The target, a Spo0A C-terminal domain-containing protein: MERKIRKILVELGMKQYLPGFQYIIEVEMLMFENRNRRLSEIYRIIGEEHSTKEKSVYQAIKWVVGNINTTTELYKKINETDKPVSIYMFVNSLYLYLWEDRKNED

The starting design, a 91-residue minibinder: NNSSSFSPATAAIIRFLFLLFMAAIYRIRELQRQGGPEAEIDKAVRIARAARRQLREYGGLEVDFDEEERKDENFDAAAEYEKAVRYVAAQ

Backbone model:
């Protein structure tokens, strides 16, 4: 799962050295856990693990999402648009994409 | 048309559709957690995608509701999902 998410983010042109890159991977992995959490709680949990605050996690994710090239085929497959989307829409569209892809396992 | 903001009516529709999308996402996550029937997961995925398409039609995909999602203590995901099902069926 983690390696698949990493490959997707690289293909979207996201820079691996930015903190938001790793945070998105961890958001997605926490969304696949067996507890139903709000995104704000997920950001807080990640912040504690990285010795930073929830808001800092959110802003780091906002920065990397805001810099994605929205015209790639992969972006259009994930988000079903060639326009920018909010952070909430991005992380949940990626969750939907990963969920469906994981189910098909080919 | 104006380039600055949505009318109050359009903003209300966008918020309504955002809540339907959010409820569908929570439904998928709950069904996945419980090991629920694949048919119900597939339905919730279709509902989520339909709500997202409607949000796109109104220009709502870029709207930042992340702080509202964070603070909405009265959100009843099950009740909102039932609204989402009825809304999508009526489209």

The site is largely helical. Target Y88, M89, N92, Y95, L96 and W99 form a mostly nonpolar stripe facing binder helices 1 and 2. Around it lie the target's N34 to R38 loop, its E80 to S86 loop, and the charged E100, R102 and K103. All structures and outcomes here come from computation, with predicted interface quality deciding each verdict and nothing measured at the bench. Substitutions are always in the binder, and each trial is compared with the running best, initially the starting design.

## Trial 1: positions 38 and 42

What happens with E38Q and D42E, in helix 2, where both original acids pair with target K103?

Computed binding holds level, and the starting design stays. Q38 only grazes target W99 and K103, while E42 keeps the salt bridge. One acid may be enough for this lysine.

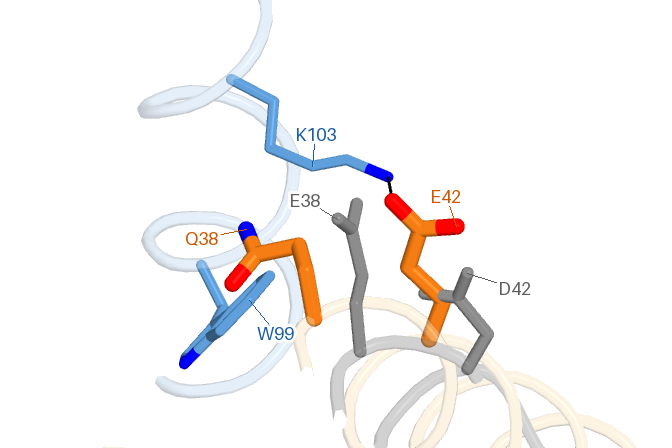
E38Q and D42E near target W99 and K103, with old side chains gray, new ones orange and target residues blue. Dashes in these pictures mark polar contacts in a single prediction; the description keeps to bonds found in a majority of the models.

## Trial 2: positions 38 and 61

How does E38D fare with L61R? E38 pairs with target K103, and the loop residue L61 rests against target T81, V85 and M89 while bonding backbone to backbone with S86.

Computed binding goes down, so neither is kept. D38 finds no lasting partner. R61 shifts toward target K83 and P84, giving up T81, M89 and the S86 bond. A charged side chain probably suits this nonpolar patch poorly, though either substitution could contribute.

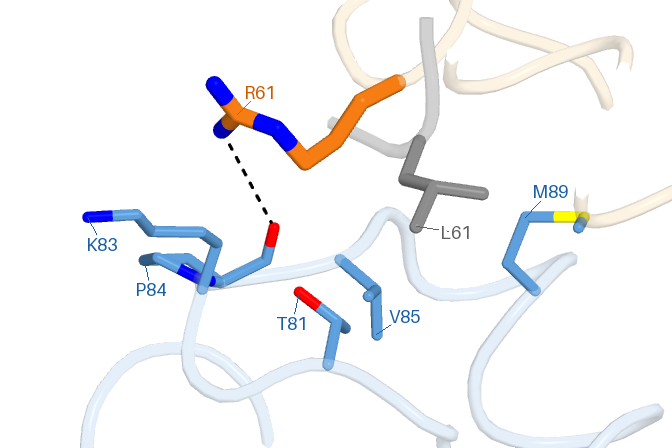
L61R with target T81, K83, P84, V85 and M89.

## Trial 3: positions 22 and 62

What about M22R, where the helix 1 methionine leans on target Y88, with E62D, where the loop glutamate touches target P84?

Computed binding goes up, and this pair becomes the running best. R22 still lies against Y88, and D62 moves to target V85. Arginine can suit an aromatic face, but these modest contact changes do not explain the gain or divide the credit.

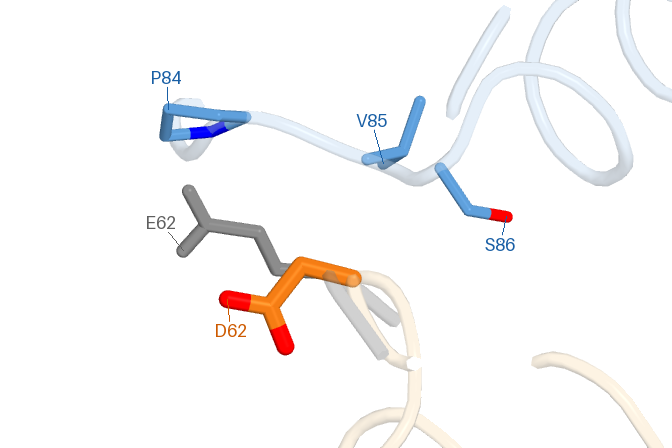
E62D beside target P84, V85 and S86.

## Trial 4: positions 26 and 49

Do Y26A and R49K matter? Y26 in helix 1 brushes target N36 to R38, and R49 in helix 2 forms salt bridges with target E80 and E100.

There is little change in computed binding, and the running best stands. A26 loses touch with the target. K49 keeps E100 while binder R53 picks up E80, which may compensate.

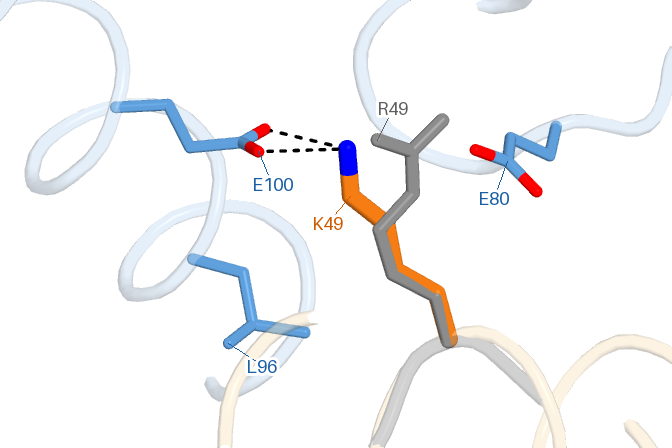
R49K with target E80, L96 and E100.

## Trial 5: positions 22 and 55

R22 lies against target Y88, and L55 in helix 2 against target M89. What follows from R22E with L55Q?

The pair sends computed binding down and is dropped. E22 retains Y88 and even gains a salt bridge to target R38, but Q55 leaves M89, and binder E69 slips off Y88. Poorer cover of this nonpolar surface may outweigh the new charge pair.

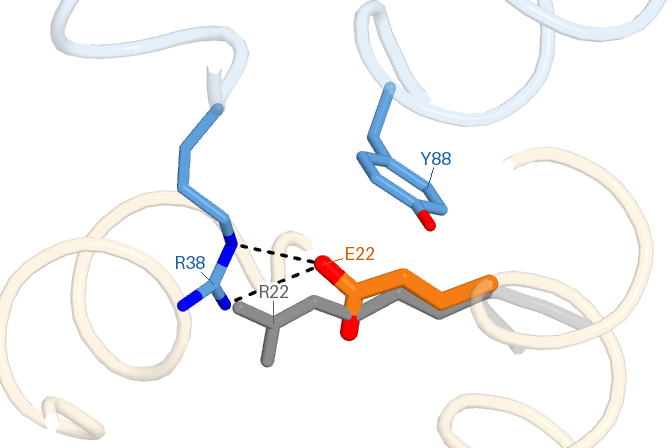
R22E between target R38 and Y88.

## Trial 6: positions 21 and 48

What do F21W and A48L do? F21 in helix 1 nestles among target Y88, M89, N92 and L96, and A48 in helix 2 also meets L96.

Computed binding goes down sharply, and both are discarded. L48 still touches L96, but W21 no longer does. Farther away, binder I28 loses target Y95 and binder D42 loses target K103. Enlarging both residues probably crowds the center and displaces the helices.

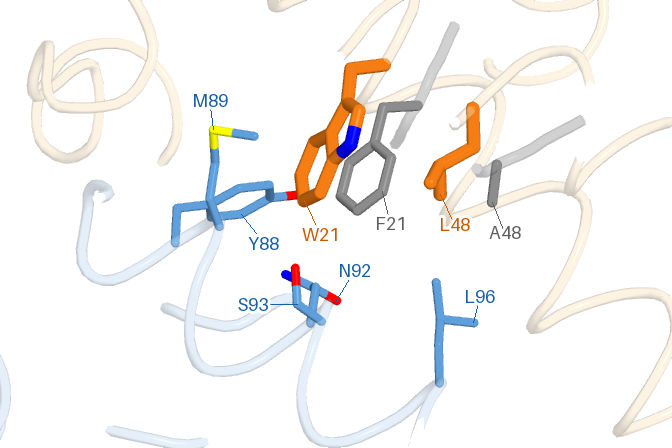
F21W and A48L against target Y88, M89, N92, S93 and L96.

## Trial 7: positions 52 and 63

How do R52L and V63I fare? R52 in helix 2 pairs with target E80, touches M89, and hydrogen-bonds to S93 and the I78 backbone; V63, in the loop, skims target S86.

Computed binding stays about where it was, so neither is adopted. L52 still touches E80 and M89 without any polar bonds, and I63 makes a backbone hydrogen bond to S86. The arginine's network seems replaceable, although new contacts elsewhere may mask a cost.

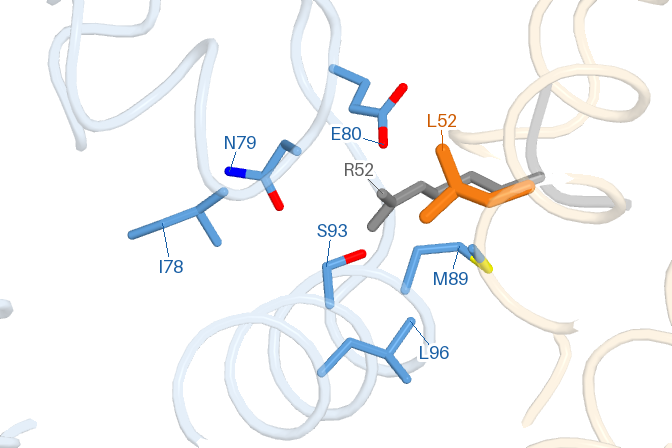
R52L among target I78, N79, E80, M89, S93 and L96.

## Trial 8: positions 32 and 38

What comes of Q32G with E38D? Q32 in helix 1 touches target W99 and hydrogen-bonds to N34, Y95 and the F32 backbone, while E38 pairs with target K103.

Up goes computed binding, and both join the running best. G32 scarcely reaches W99, and D38 pairs with target R102. Binder I25, I28 and R29 gain contacts with target Y95, W99 and N34, respectively. Removing the glutamine may let helix 1 settle closer. E38D also appeared in trial 2, so its value may depend on context.

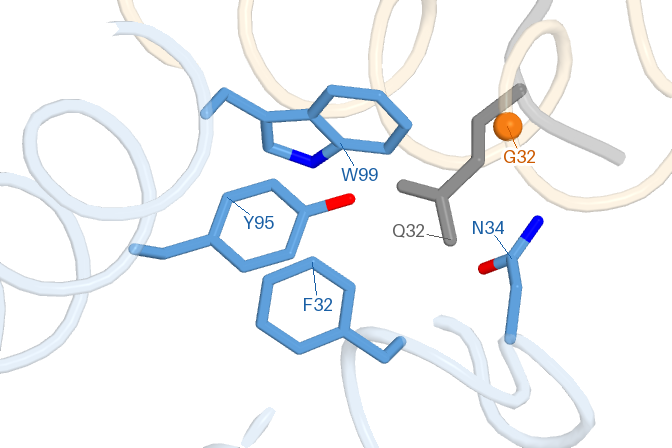
Q32G near target F32, N34, Y95 and W99.

## Trial 9: positions 28 and 30

In helix 1, I28 sits against target Y95 and W99, and E30 hydrogen-bonds to target N34. What if they are shortened by I28V and E30D?

Computed binding is essentially unchanged, and neither is retained. V28 reaches both rings, while D30 keeps N34 and adds a salt bridge to target R37. The shorter residues appear to do much the same jobs.

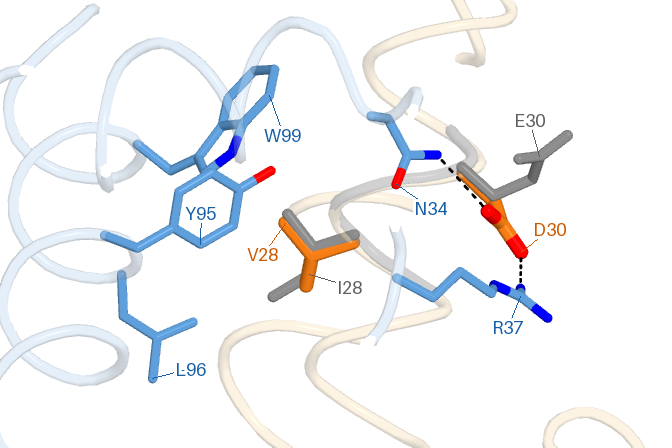
I28V and E30D with target N34, R37, Y95, L96 and W99.

## Trial 10: positions 28 and 49

And I28V with R49K, given that I28 meets target Y95 and W99 and R49 pairs with target E80 and E100?

The running best remains, with computed binding about equal. V28 and K49 preserve those contacts. Together with trial 4, this suggests that either positive side chain serves at 49.

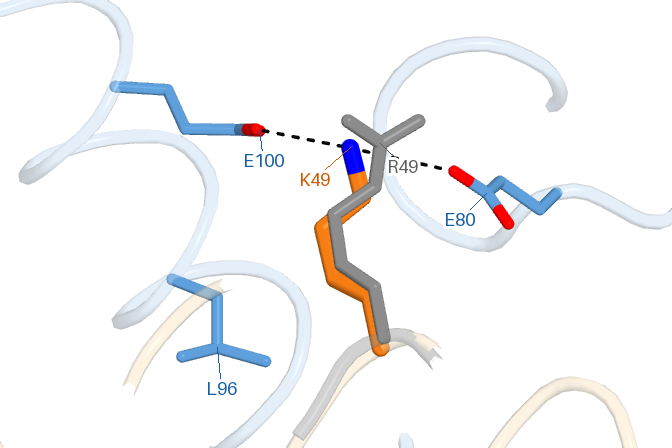
R49K alongside target E80, L96 and E100.

## Trial 11: positions 28 and 73

What is the effect of I28A, again at target Y95 and W99, with E73R, at a loop residue that lightly touches target R38?

No real shift appears in computed binding, and the pair is left behind. A28 hardly reaches the rings, and R73 brings its positive charge close to R38. Both look unfavorable, so the contacts do not explain the tolerance.

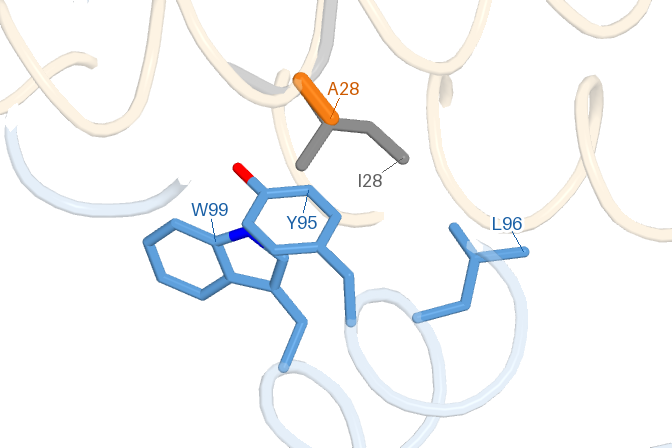
I28A facing target Y95, L96 and W99.

## Trial 12: positions 18 and 53

F18 in helix 1 rests on target Y88, and R53 in helix 2 grazes target E80. Do F18Y and R53I make a difference?

Computed binding holds steady, so nothing is carried forward. Y18 keeps the aromatic contact, and I53 is as marginal as the arginine. There seems to be room for a hydroxyl at 18.

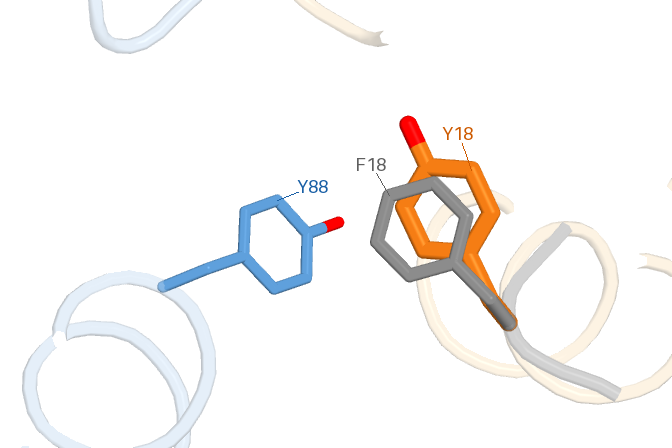
F18Y next to target Y88.

## Trial 13: positions 26 and 32

How does the design respond to Y26Q and G32L, where Y26 now touches target R37 and G32 just reaches target W99?

Computed binding goes down, and both are set aside. Q26 moves to target N36. L32 contacts W99, but binder I28 loses that ring and binder I25 loses target Y95. This partly reverses trial 8 and fits the idea that bulk at 32 holds helix 1 away, though Y26Q may share responsibility.

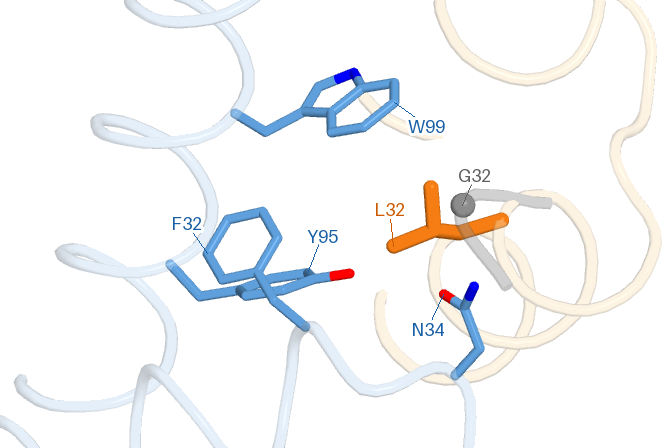
G32L with target F32, N34, Y95 and W99.

## Trial 14: positions 45 and 63

What results from V45L with V63I? V45 in helix 2 touches target L96 and E100, and the V63 backbone now bonds to target S86.

The pair leaves computed binding much the same and is not kept. L45 additionally reaches target W99, and I63 preserves the backbone bond. Both spots apparently accept a little more bulk without rewarding it.

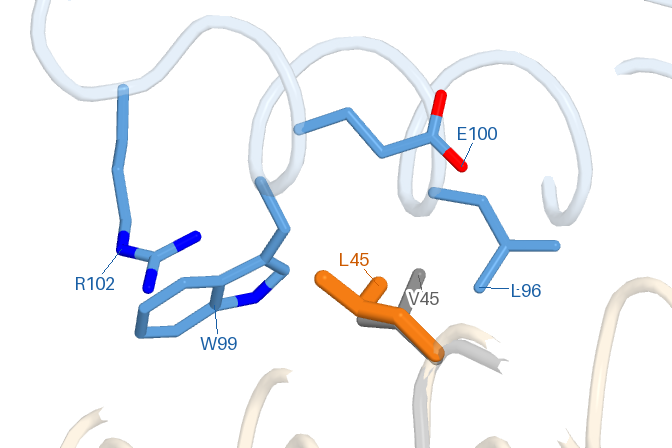
V45L among target L96, W99, E100 and R102.

## Trial 15: positions 22 and 26

R22 now only skims target R38 and Y88, while Y26 lies against target R37. What do R22V and Y26W bring?

They bring computed binding down, and the running best is unchanged. V22 touches Y88, W26 shifts to target N36, and binder R29 lets go of target N34. The larger ring may disturb the fit along that loop, but both replacements of R22 have accompanied declines, so the cause stays open.

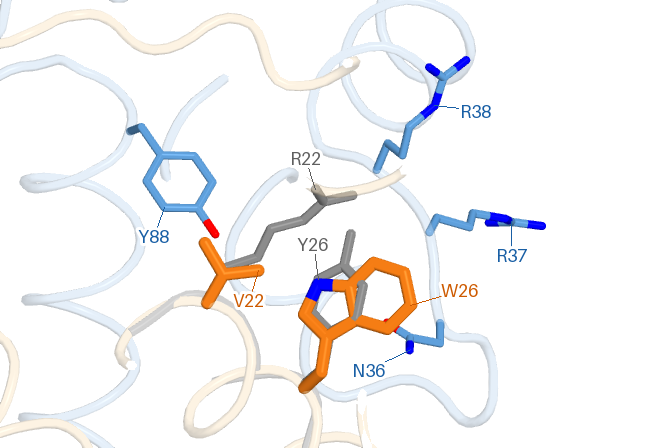
Y26W and R22V near target N36, R37, R38 and Y88.

## Trial 16: positions 30 and 41

What happens with E30F and I41P, when E30 hydrogen-bonds to target N34 and I41 in helix 2 leans on target W99?

Computed binding goes down by a large margin, and neither survives. F30 has no stable partner, and binder R29 loses its side-chain bond to N34. P41 still touches W99, but proline lacks a backbone hydrogen-bond donor and may distort the helix. The loss could come from either substitution.

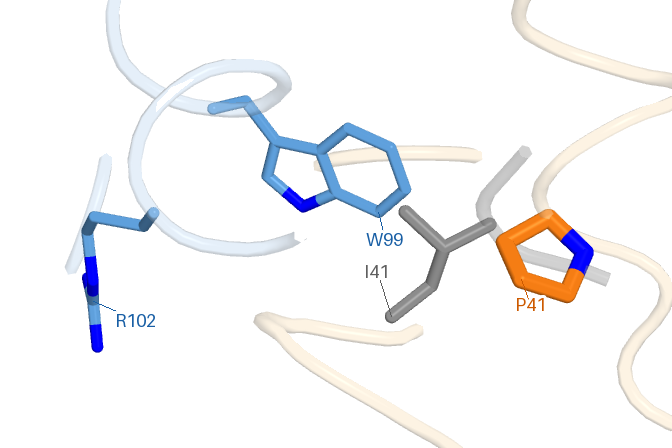
I41P beside target W99 and R102.

## Trial 17: positions 33 and 64

How about R33L, where the helix 1 arginine touches target N34, with D64P, where the loop aspartate hydrogen-bonds to target Y58?

Computed binding hardly moves, and the running best stays. L33 spreads over target E33, N34 and R35, while P64 gives up Y58 and only brushes target S86. Binder R29 loses N34 here too, suggesting that this link is dispensable, or offset by the leucine's contacts.

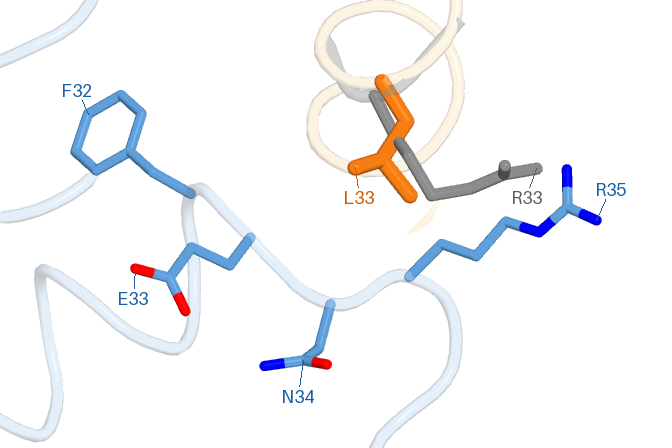
R33L along target F32, E33, N34 and R35.

## Trial 18: positions 29 and 38

What do R29P and D38N do? R29 in helix 1 touches target Y95 and hydrogen-bonds to N34 and the N36 and R37 backbone; D38 pairs with target R102.

Down goes computed binding, and the pair is dropped. P29 touches N34 and Y95 without those hydrogen bonds, and neutral N38 has no lasting contact. Since E38Q was tolerated in trial 1, lost loop bonds and helix strain from proline are the likelier explanation, though nothing isolates them.

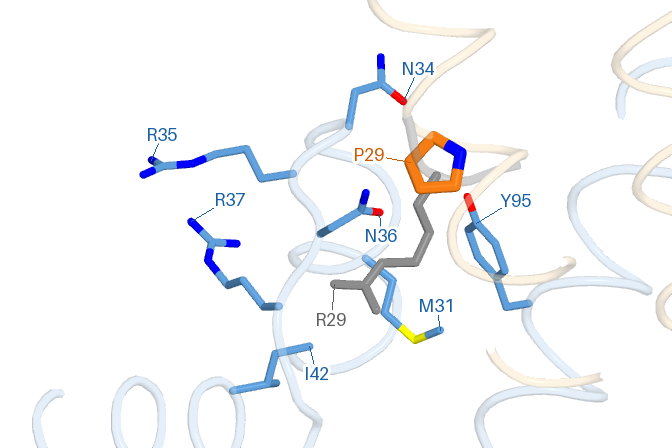
R29P with target M31, N34, R35, N36, R37, I42 and Y95.

## The overall best

The design from trial 8 finishes best, carrying M22R, Q32G, E38D and E62D. Its computed binding is above that of the start, and its interface is predicted with confidence.

Its sequence: NNSSSFSPATAAIIRFLFLLFRAAIYRIRELGRQGGPDAEIDKAVRIARAARRQLREYGGLDVDFDEEERKDENFDAAAEYEKAVRYVAAQ

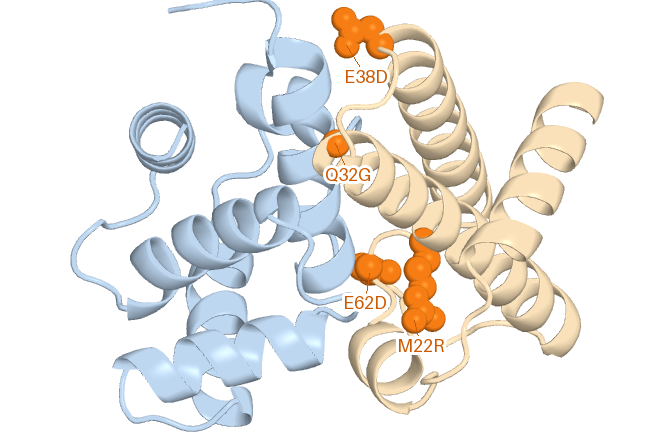
The final complex, with the target pale blue, the binder pale orange and side chains that differ from the start as orange spheres.

## What this target wants

The predictions favor a close, uncrowded nonpolar fit over the target's stripe from Y88 to W99. Binder F18, F21, I25, I28, I41, V45 and A48 supply it. Tyrosine at 18, smaller residues at 28 and leucine at 45 are tolerated, while enlarging 21 and 48 together is strongly disfavored. Glycine is the preferred residue tried at 32.

Around that center, the predictions favor binder R29 against the target's N34 to R37 loop, with an acid at 30, and leucine at 61 against target T81 and V85. Acids at binder 38 and 42 face target R102 and K103, and arginine or lysine at 49 faces target E80 and E100. The best design also has arginine at 22 and aspartate at 62, which arrived together.

The predictions argue against proline at helix positions 29 and 41, a charge at 61, and bulky nonpolar residues at 30 and 32, although each was tried only alongside another substitution. An added salt bridge or contact does not reliably raise computed binding, and keeping the helices well seated appears to matter more.